Scientist: The target is a response regulator from Eisenbergiella, possibly just one domain of it: MEVVIFYDKEAEWYKQCMSEPETDCRLYFRPWEKVYENEWLEEGGPSLAAVVVNGAAGMNCCHEIRKRSRGLPVLWVSDQEGFLAESRRIPVQEFWTQPVSCRLLKRIIQCMLAEYRKSRPSG

The starting binder is a nanobody: QVQLQESGGGLVQAGGSLRLSCATSTHTLSDYNMAWFRQAPGKEREFVAVLYTFGGLTDYANSVKNRFTISRDNAKNTVYLQMNSLKPEDTAVYYCAAFDRNRTLTKPSDLDNWGQGTQVTVSS

In silico complex, binder last:
């Protein structure tokens, strides 16, 4: 399975620790601005999108993903608890606030992919 | 509003073990992320362990990793901290806290649901 991880400058460090042995899926890191491009949707697109992007840019990224894909599971990690209500309106499947360790981020993604498989028997 | 009660503290010799308990009669603890913090004299409260509702995920402070284990018994509505290989520097008042699911642990000053604390004293 493929996971796209959209990140900002503050989250770029995840690229180093998240590239460690990921046996059950492939992770693709993209600067969050790439959400507006078509590349990440090619070849059937990802099974999950993670948005690790602070502030309103994170919200805008999540809105763009939802606009382009109704069913794609979205994980949003933000620096602002105040976005919780908006996360439900978009919607995203999981909303978490920083700090999130690299280990915890991997585990959240793994749990979400497991839930996605259960809800998509033909897919 | 969650009324938490810690128990299980006491005096123990270095190398010993204790199990702390955190329970409530007012809420279902499996609906909350649960954490343990500790406060030594003259210091601020410091993170010890957290148990998230999502995926049953746990995390620990580096100083207690591989010695302490956080767990939950849903039937007893109780969260535990198993403390092994105790050291004098583990001496502190231990607090449990509850916070909203799908959030990471924030700083202690932002958490509103604390127990009263239980004293752990480790003699050398």
């Amino acid at each position: 399975m493929e996971v796209v991880i959209f990140y900002d400058k503050e989250a770029e460090w995840y690229k180093q620790c998240m590239s460690e042995p990921e046996t059950d899926c492939r992770l693709y890191f993209r600067p969050w601005e790439k959400v507006y491009e078509n590349e990440w949707l090619e070849e059937g697109g990802p099974s999950l999108a993670a948005v690790v992007v602070n502030g309103a840019a994170g919200m805008n990224c999540c809105h763009e993903i939802r606009k382009r894909s109704r069913g794609l599971p979205v994980l949003w990690v933000s620096d602002q608890e105040g976005f919780l209500a908006e996360s439900r309106r978009i919607p995203v499947q999981e909303f978490w606030t920083q700090p999130v360790s690299c280990r915890l981020l991997k585990r959240i993604i793994q749990c979400m992919l497991a839930e996605y498989r259960k809800s998509r028997p033909s897919g | 509003q969650v009324q938490l009660q810690e128990s299980g503290g006491g005096l123990v010799q270095a190398g010993g073990s204790l199990r702390l308990s955190c329970a409530t009669s007012t809420h279902t603890l499996s609906d909350y992320n649960m954490a343990w913090f500790r406060q030594a004299p003259g210091k601020e409260r410091e993170f010890v362990a957290v148990l998230y509702t999502f995926g049953g995920l746990t995390d620990y402070a580096n100083s207690v990793k591989n010695r302490f284990t956080i767990s939950r018994d849903n039937a007893k509505n109780t969260v535990y901290l198993q403390m092994n290989s105790l050291k004098p520097e583990d001496t502190a008042v231990y607090y449990c806290a509850a916070f909203d699911r799908n959030r990471t642990l924030t700083k202690p000053s932002d958490l509103d649901n604390w127990g009263q604390g239980t004293q752990v004293t480790v003699s050398s």

What is the site like?

Colleague: With each chain numbered sequentially, rather than by an antibody convention, the target offers E81, L84, R103, L104, R107, I108, C111, M112 and E115 on helices, E94, F95, W96 and T97 on a strand, and P99, V100 and S101 in a loop. It mixes hydrophobic side chains with charges of both signs. All structures and binding changes here are computed predictions, not measurements.

Scientist: Does T106S, in the binder's CDR3, strengthen or weaken the complex?

Colleague: Neither, by prediction. Serine keeps threonine's hydroxyl and drops its methyl group. Neither the starting design nor this mutant has a reliable placement on the target, so there are no contacts to compare. The starting design remains the baseline, the best design so far, on which each mutant is built.

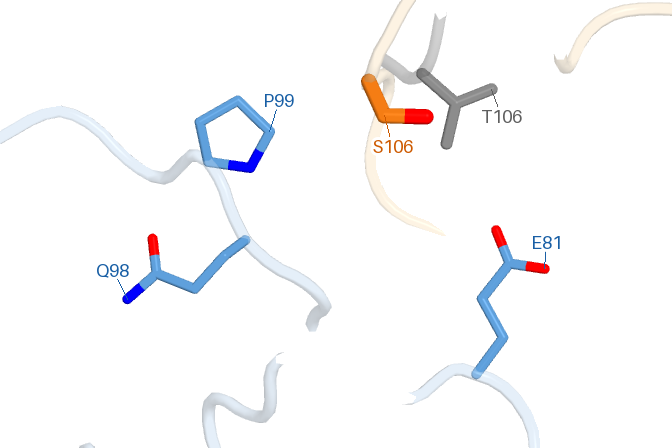
Binder T106S near target E81, Q98 and P99, with the old side chain gray, the new one orange and target residues blue. Only one of the repeated predictions is pictured each time, with dashes for its possible hydrogen bonds; the text counts only contacts that most of the models share.

Scientist: Is Y52W/F54Y/L57I, in CDR2, tolerated without loss of affinity?

Colleague: No, predicted affinity falls. The mutant enlarges one aromatic side chain, adds a hydroxyl to another and moves an aliphatic branch closer to the backbone. The pose stays uncertain, and this comparison cannot assign the loss to any one mutation.

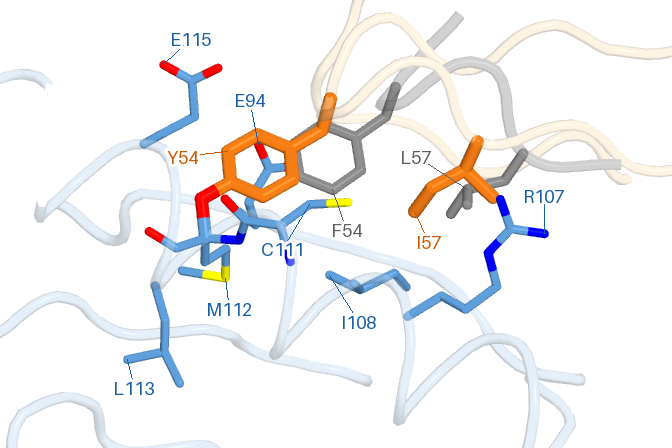
Binder F54Y and L57I with target E94, R107, I108, C111 and M112.

Scientist: Does L57N improve binding?

Colleague: No, it makes modelled binding worse. Asparagine puts a polar amide where leucine offers hydrocarbon. That may mean the position prefers a hydrophobic side chain, but there are no dependable contacts to confirm it.

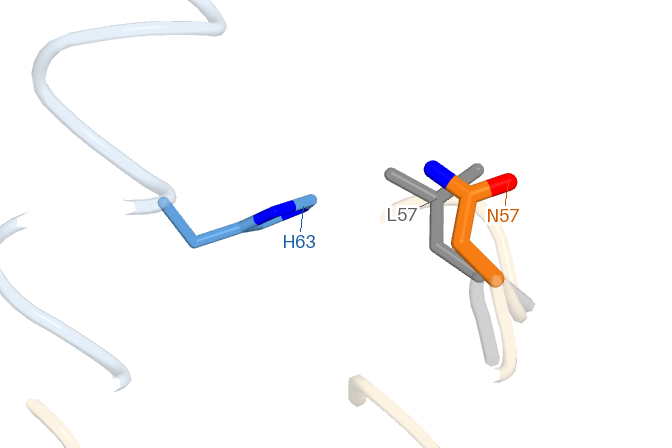
Binder L57N near target H63, with the old binder laid onto the new pose.

Scientist: What does F54I/L57Q/R103Y do to binding?

Colleague: Decline, as predicted against the baseline. CDR2 loses an aromatic ring and gains an amide, while CDR3 trades a positive charge for tyrosine. With no trustworthy pose before or after, the cause remains open.

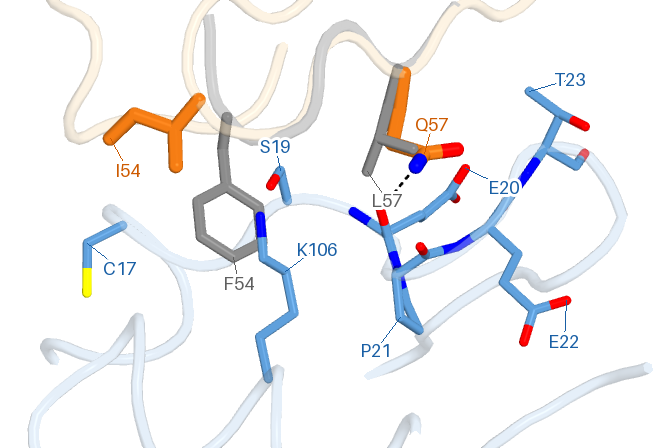
Binder F54I and L57Q near target C17, S19 to T23 and K106, with the old binder laid onto the new pose.

Scientist: Does the N102G mutant outperform the baseline?

Colleague: No, they are predicted to perform alike. Glycine removes an amide from CDR3 and allows more backbone freedom, but the binder's placement remains unresolved. It keeps N102.

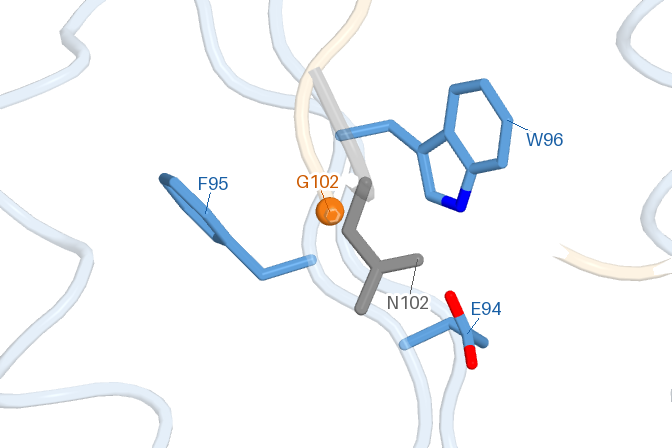
Binder N102G beside target E94, F95 and W96.

Scientist: Does L57V strengthen or weaken the complex?

Colleague: It weakens the modelled complex. Valine is hydrophobic but a carbon shorter than leucine, so hydrophobicity alone seems insufficient here. Reach may matter too, though the pose is too uncertain to show it. The baseline is still the starting design.

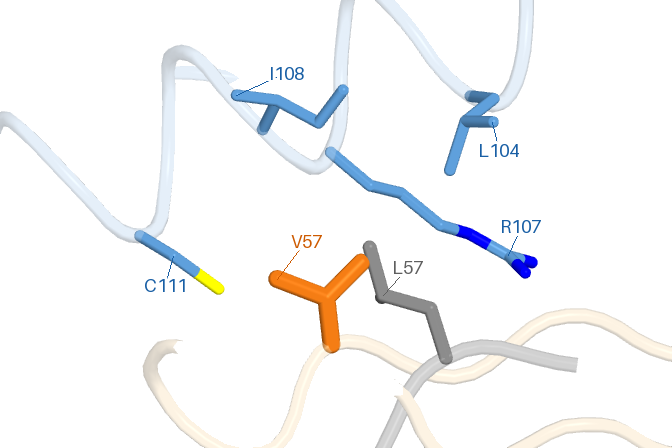
Binder L57V with target L104, R107, I108 and C111.

Scientist: Is L57I tolerated on its own?

Colleague: Yes, and predicted affinity even improves. The binder now takes a well-defined pose, with I57 against the target's helical R107, I108 and C111. Isoleucine combines leucine's size with valine's branching near the backbone, so I infer that both size and shape count. The earlier loss with Y52W/F54Y/L57I now points to one or both aromatic mutations. L57I becomes the baseline.

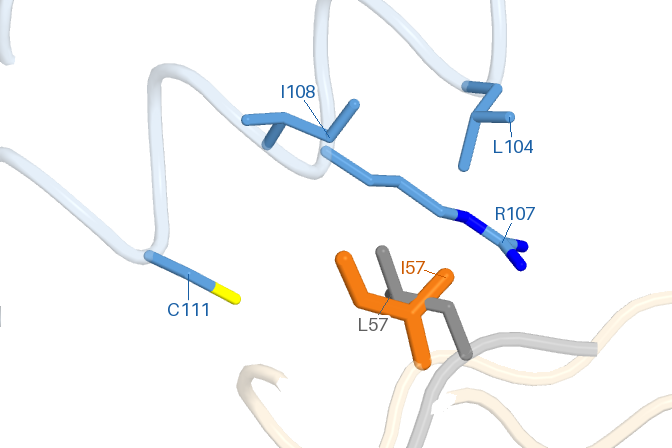
Binder L57I with target L104, R107, I108 and C111.

Scientist: Does R103K/K107G/L111V, all in CDR3, improve binding?

Colleague: Yes, in the prediction. Binder R103 lies against target E81 and forms a salt bridge with it, whereas K103 only grazes target E81, W96 and T97. Binder positions 107 and 111 make no consistent contact before or after. Elsewhere, binder I57 gains packing with target L104, and binder T106 with target P99. The loop may settle differently, but no single mutation can take the credit. All three carry forward.

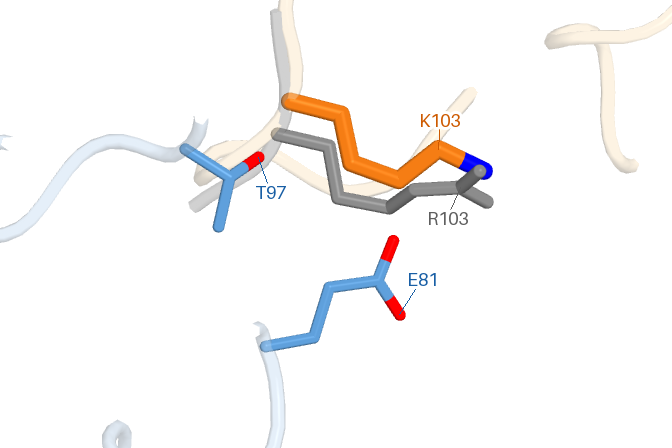
Binder R103K with target E81 and T97.

Scientist: How would you sum up the effect of G55E?

Colleague: A steep predicted decline. In CDR2, G55 just brushes target C111, and with glutamate the binder no longer has a reliable pose. There may be little room for a charged side chain, or the loop may need glycine's flexibility. G55 stays.

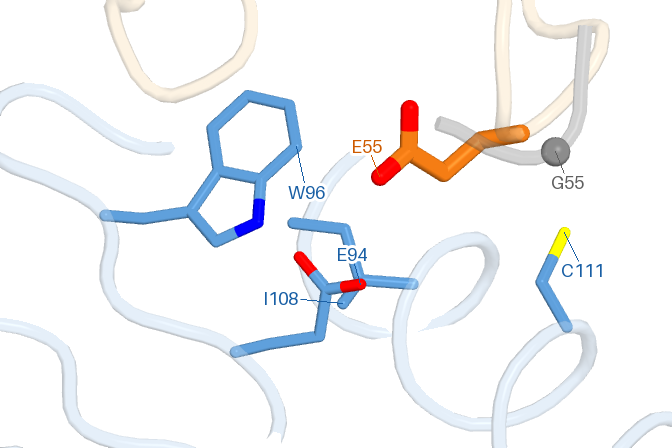
Binder G55E with target E94, W96, I108 and C111.

Scientist: Does I57E/R101G/N102D outperform the baseline?

Colleague: No, it is predicted to underperform badly, and its placement becomes uncertain. In the baseline, binder I57 rests against target L104, R107, I108 and C111, and binder R101 forms a salt bridge with target E94. Binder N102 touches target L84 and hydrogen-bonds to the strand at T97 and the F95 backbone. The mutant puts charge on a largely hydrophobic patch, removes the bridging arginine and adds an acid near the strand. Any of these could hurt, and none is kept.

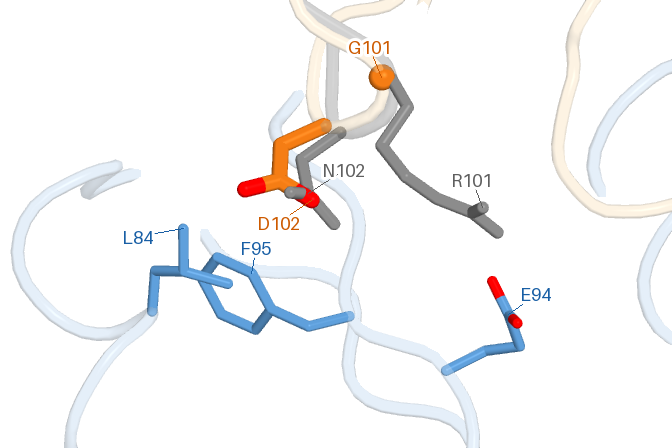
Binder N102D and R101G near target L84, E94 and F95, with the mutant laid onto the earlier design's pose.

Scientist: Does T104E strengthen or weaken the complex?

Colleague: It greatly strengthens the predicted complex. In CDR3, T104 contacts target W96 and L104 and hydrogen-bonds to the backbone of target P99. E104 keeps the contact with target L104 and hydrogen-bonds to both the backbone and side chain of target S101. A carboxylate on a longer arm plausibly suits the backbone NH and hydroxyl there.

Binder K103 also gains a salt bridge with target E81, although binder D100 comes close to that same negative charge. Binder F54 loses its packing with target W96, and binder N102 loses target L84 and part of its hydrogen bonding to T97. T104E joins the baseline.

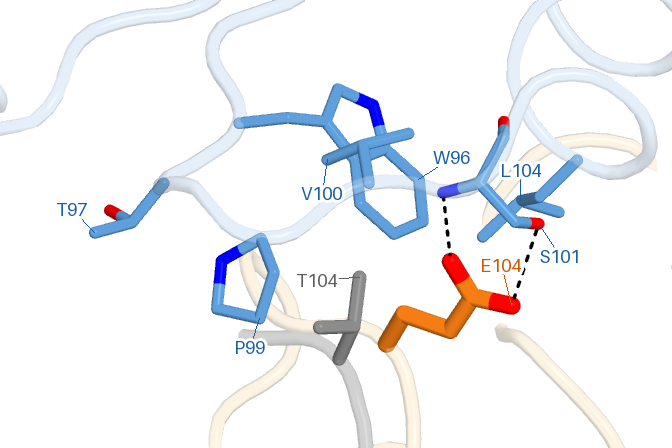
Binder T104E with target W96, P99, V100, S101 and L104.

Scientist: Is F54V tolerated without loss of affinity?

Colleague: Yes, with predicted affinity about unchanged. Binder F54 lies against target E94, I108, C111 and M112. Valine keeps E94 and I108, gives up C111 and M112, and picks up W96. Binder framework residue K65 also ceases to sit near the like-charged target R103. These shifts may offset each other, and the ring seems dispensable. With no clear gain, the baseline keeps F54.

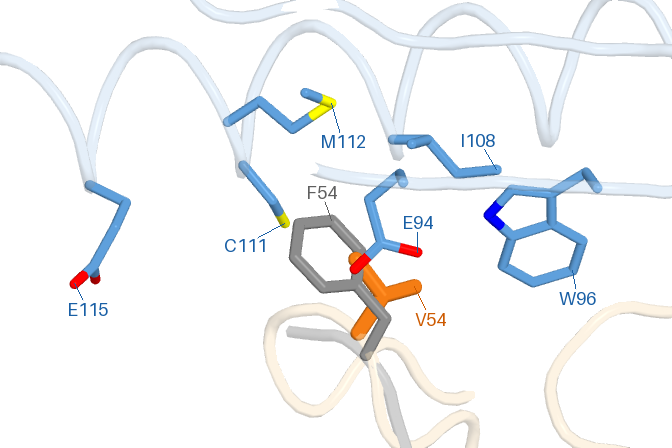
Binder F54V with target E94, W96, I108, C111 and M112.

Scientist: Does F54H improve binding?

Colleague: No, computed binding gets worse. Histidine still contacts target E94, I108 and C111 and adds a hydrogen bond to E94, but loses M112. Valine loses M112 without an overall penalty, so the likelier problem is a polar ring against a mostly hydrophobic surface. F54 stays.

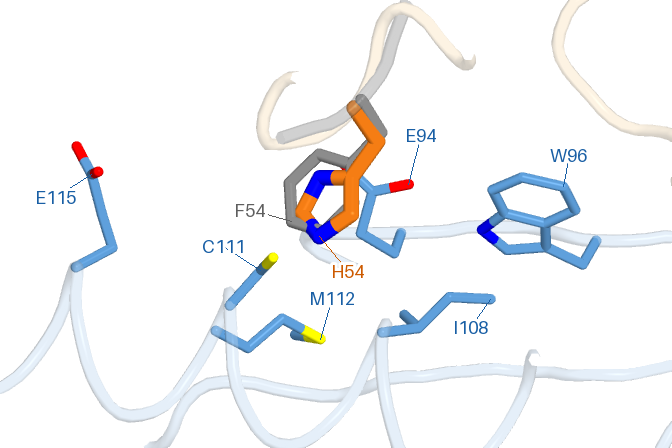
Binder F54H with target E94, W96, I108, C111 and M112.

Scientist: Briefly, what is the consequence of Y52Q/G55P/T106K?

Colleague: A large decline in expected binding, with no dependable pose left. Binder Y52 lies against target W96 and L104, while binder G55 and T106 only skim target C111 and P99, respectively. Glutamine removes an aromatic surface, proline constrains CDR2 and lysine adds length and charge to CDR3. Their effects cannot be separated, and the baseline stands.

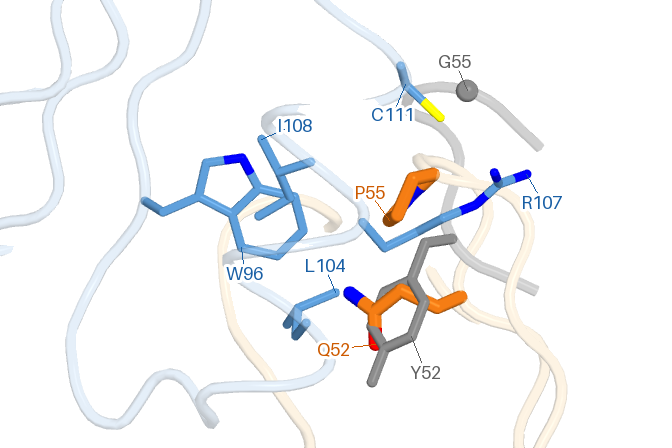
Binder G55P and Y52Q with target W96, L104, R107, I108 and C111.

Scientist: Does Y52F/G55T/E104Y outperform the baseline?

Colleague: No, it falls far short in the prediction and cannot be placed reliably. Binder position 52 loses the hydroxyl from the ring that meets target W96 and L104, and position 55 gains a branched side chain near target C111. Binder position 104 loses the carboxylate that bonds to target S101. That loss and the replacement of glycine are reasonable suspects, but neither is isolated here.

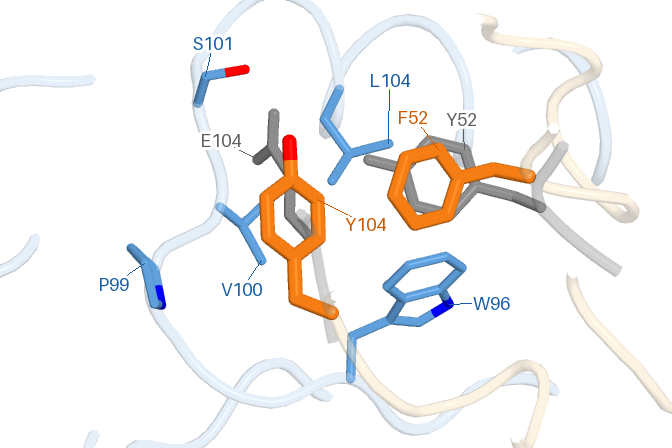
Binder E104Y and Y52F with target W96, P99, V100, S101 and L104.

Scientist: Does E104L strengthen or weaken the complex?

Colleague: It sharply weakens the modelled complex, and the pose becomes uncertain. Leucine could in principle pack against target L104, but its side chain cannot hydrogen-bond to target S101. Both threonine and glutamate hydrogen-bond to this target loop, which suggests that the position needs a polar anchor. The binder keeps E104.

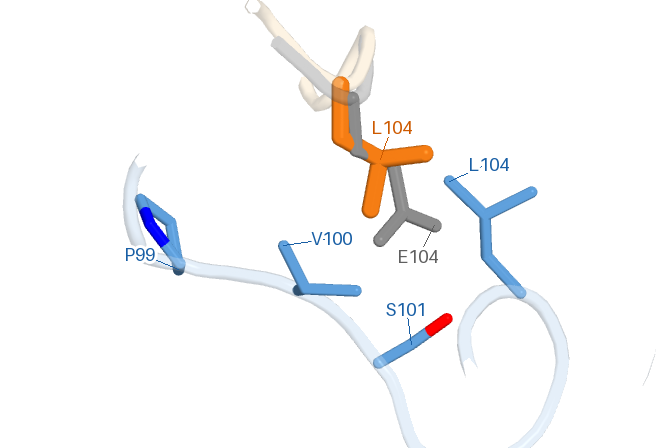
Binder E104L near target P99, V100, S101 and L104, with the mutant laid onto the earlier design's pose.

Scientist: Is D59Y, in CDR2, tolerated?

Colleague: Yes, expected affinity is much the same. Binder D59 forms a salt bridge with target R103, and tyrosine lies against that arginine instead. Binder K103 gains packing with target T97, while the backbone of binder T58 loses its hydrogen bond to target R107. It looks like an even trade, so D59 stays.

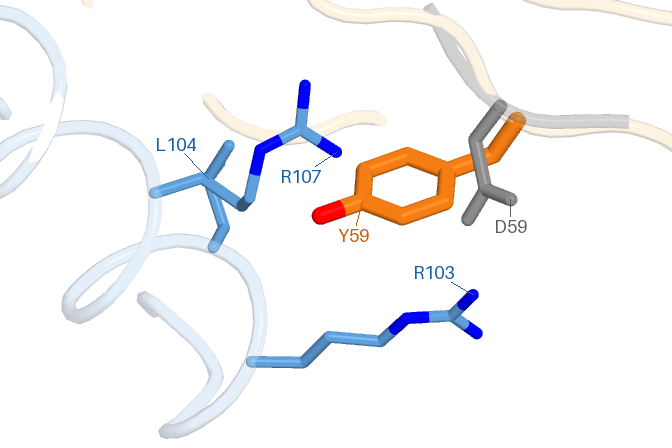
Binder D59Y with target R103, L104 and R107.

Scientist: Does F54H/I57M/D100E improve binding?

Colleague: No, predicted binding is far worse. Binder H54 touches and hydrogen-bonds to target E94 but loses phenylalanine's contacts with I108, C111 and M112. Binder M57 keeps isoleucine's partners and adds target W96. Binder E100 makes no lasting contact, ending the close approach to target E81.

Elsewhere, binder N102 gains target W96, and binder K65 is no longer near target R103. However, binder Y52 loses target L104, and binder R101 loses its salt bridge to target E94. The losses apparently dominate. F54H is unfavorable alone, but may not explain the whole drop.

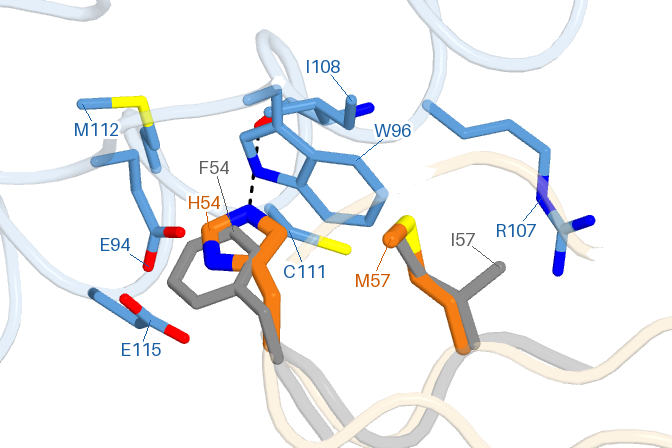
Binder I57M and F54H with target E94, W96, R107, I108, C111 and M112.

Scientist: Which design comes out best overall?

Colleague: The one carrying L57I/R103K/T104E/K107G/L111V, which has a confidently modelled interface and is predicted to bind far better than the start: QVQLQESGGGLVQAGGSLRLSCATSTHTLSDYNMAWFRQAPGKEREFVAVLYTFGGITDYANSVKNRFTISRDNAKNTVYLQMNSLKPEDTAVYYCAAFDRNKELTGPSDVDNWGQGTQVTVSS

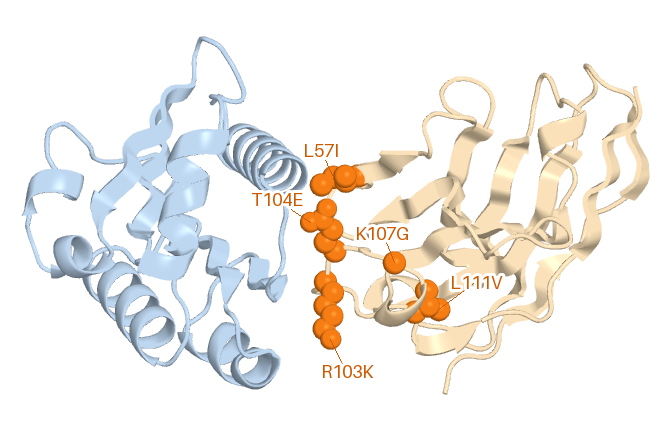
The whole final complex, with the target pale blue, the binder pale orange and side chains that differ from the start as orange spheres.

Scientist: So what does this target want from a binder?

Colleague: The predictions favor hydrophobic packing from CDR2 and polar anchoring from CDR3. The clearest preferences are isoleucine at binder position 57, against target L104, R107, I108 and C111, and glutamate at binder position 104, hydrogen-bonded to target S101. Binder position 54 suits a nonpolar side chain, phenylalanine or valine, and position 59 can meet target R103 with either aspartate or tyrosine.

Other features rest on modelled contacts and combined mutants, so they are less certain: binder Y52 against target W96 and L104, binder N102 along the target strand at F95 and T97, and positive binder residues R101 and K103 paired with target E94 and E81.

On the binder, the predictions disfavor a shorter or polar side chain at 57, histidine at 54, glutamate in place of G55 and leucine in place of E104. Every mutant that replaces G55 fares far worse, so they favor leaving that glycine alone.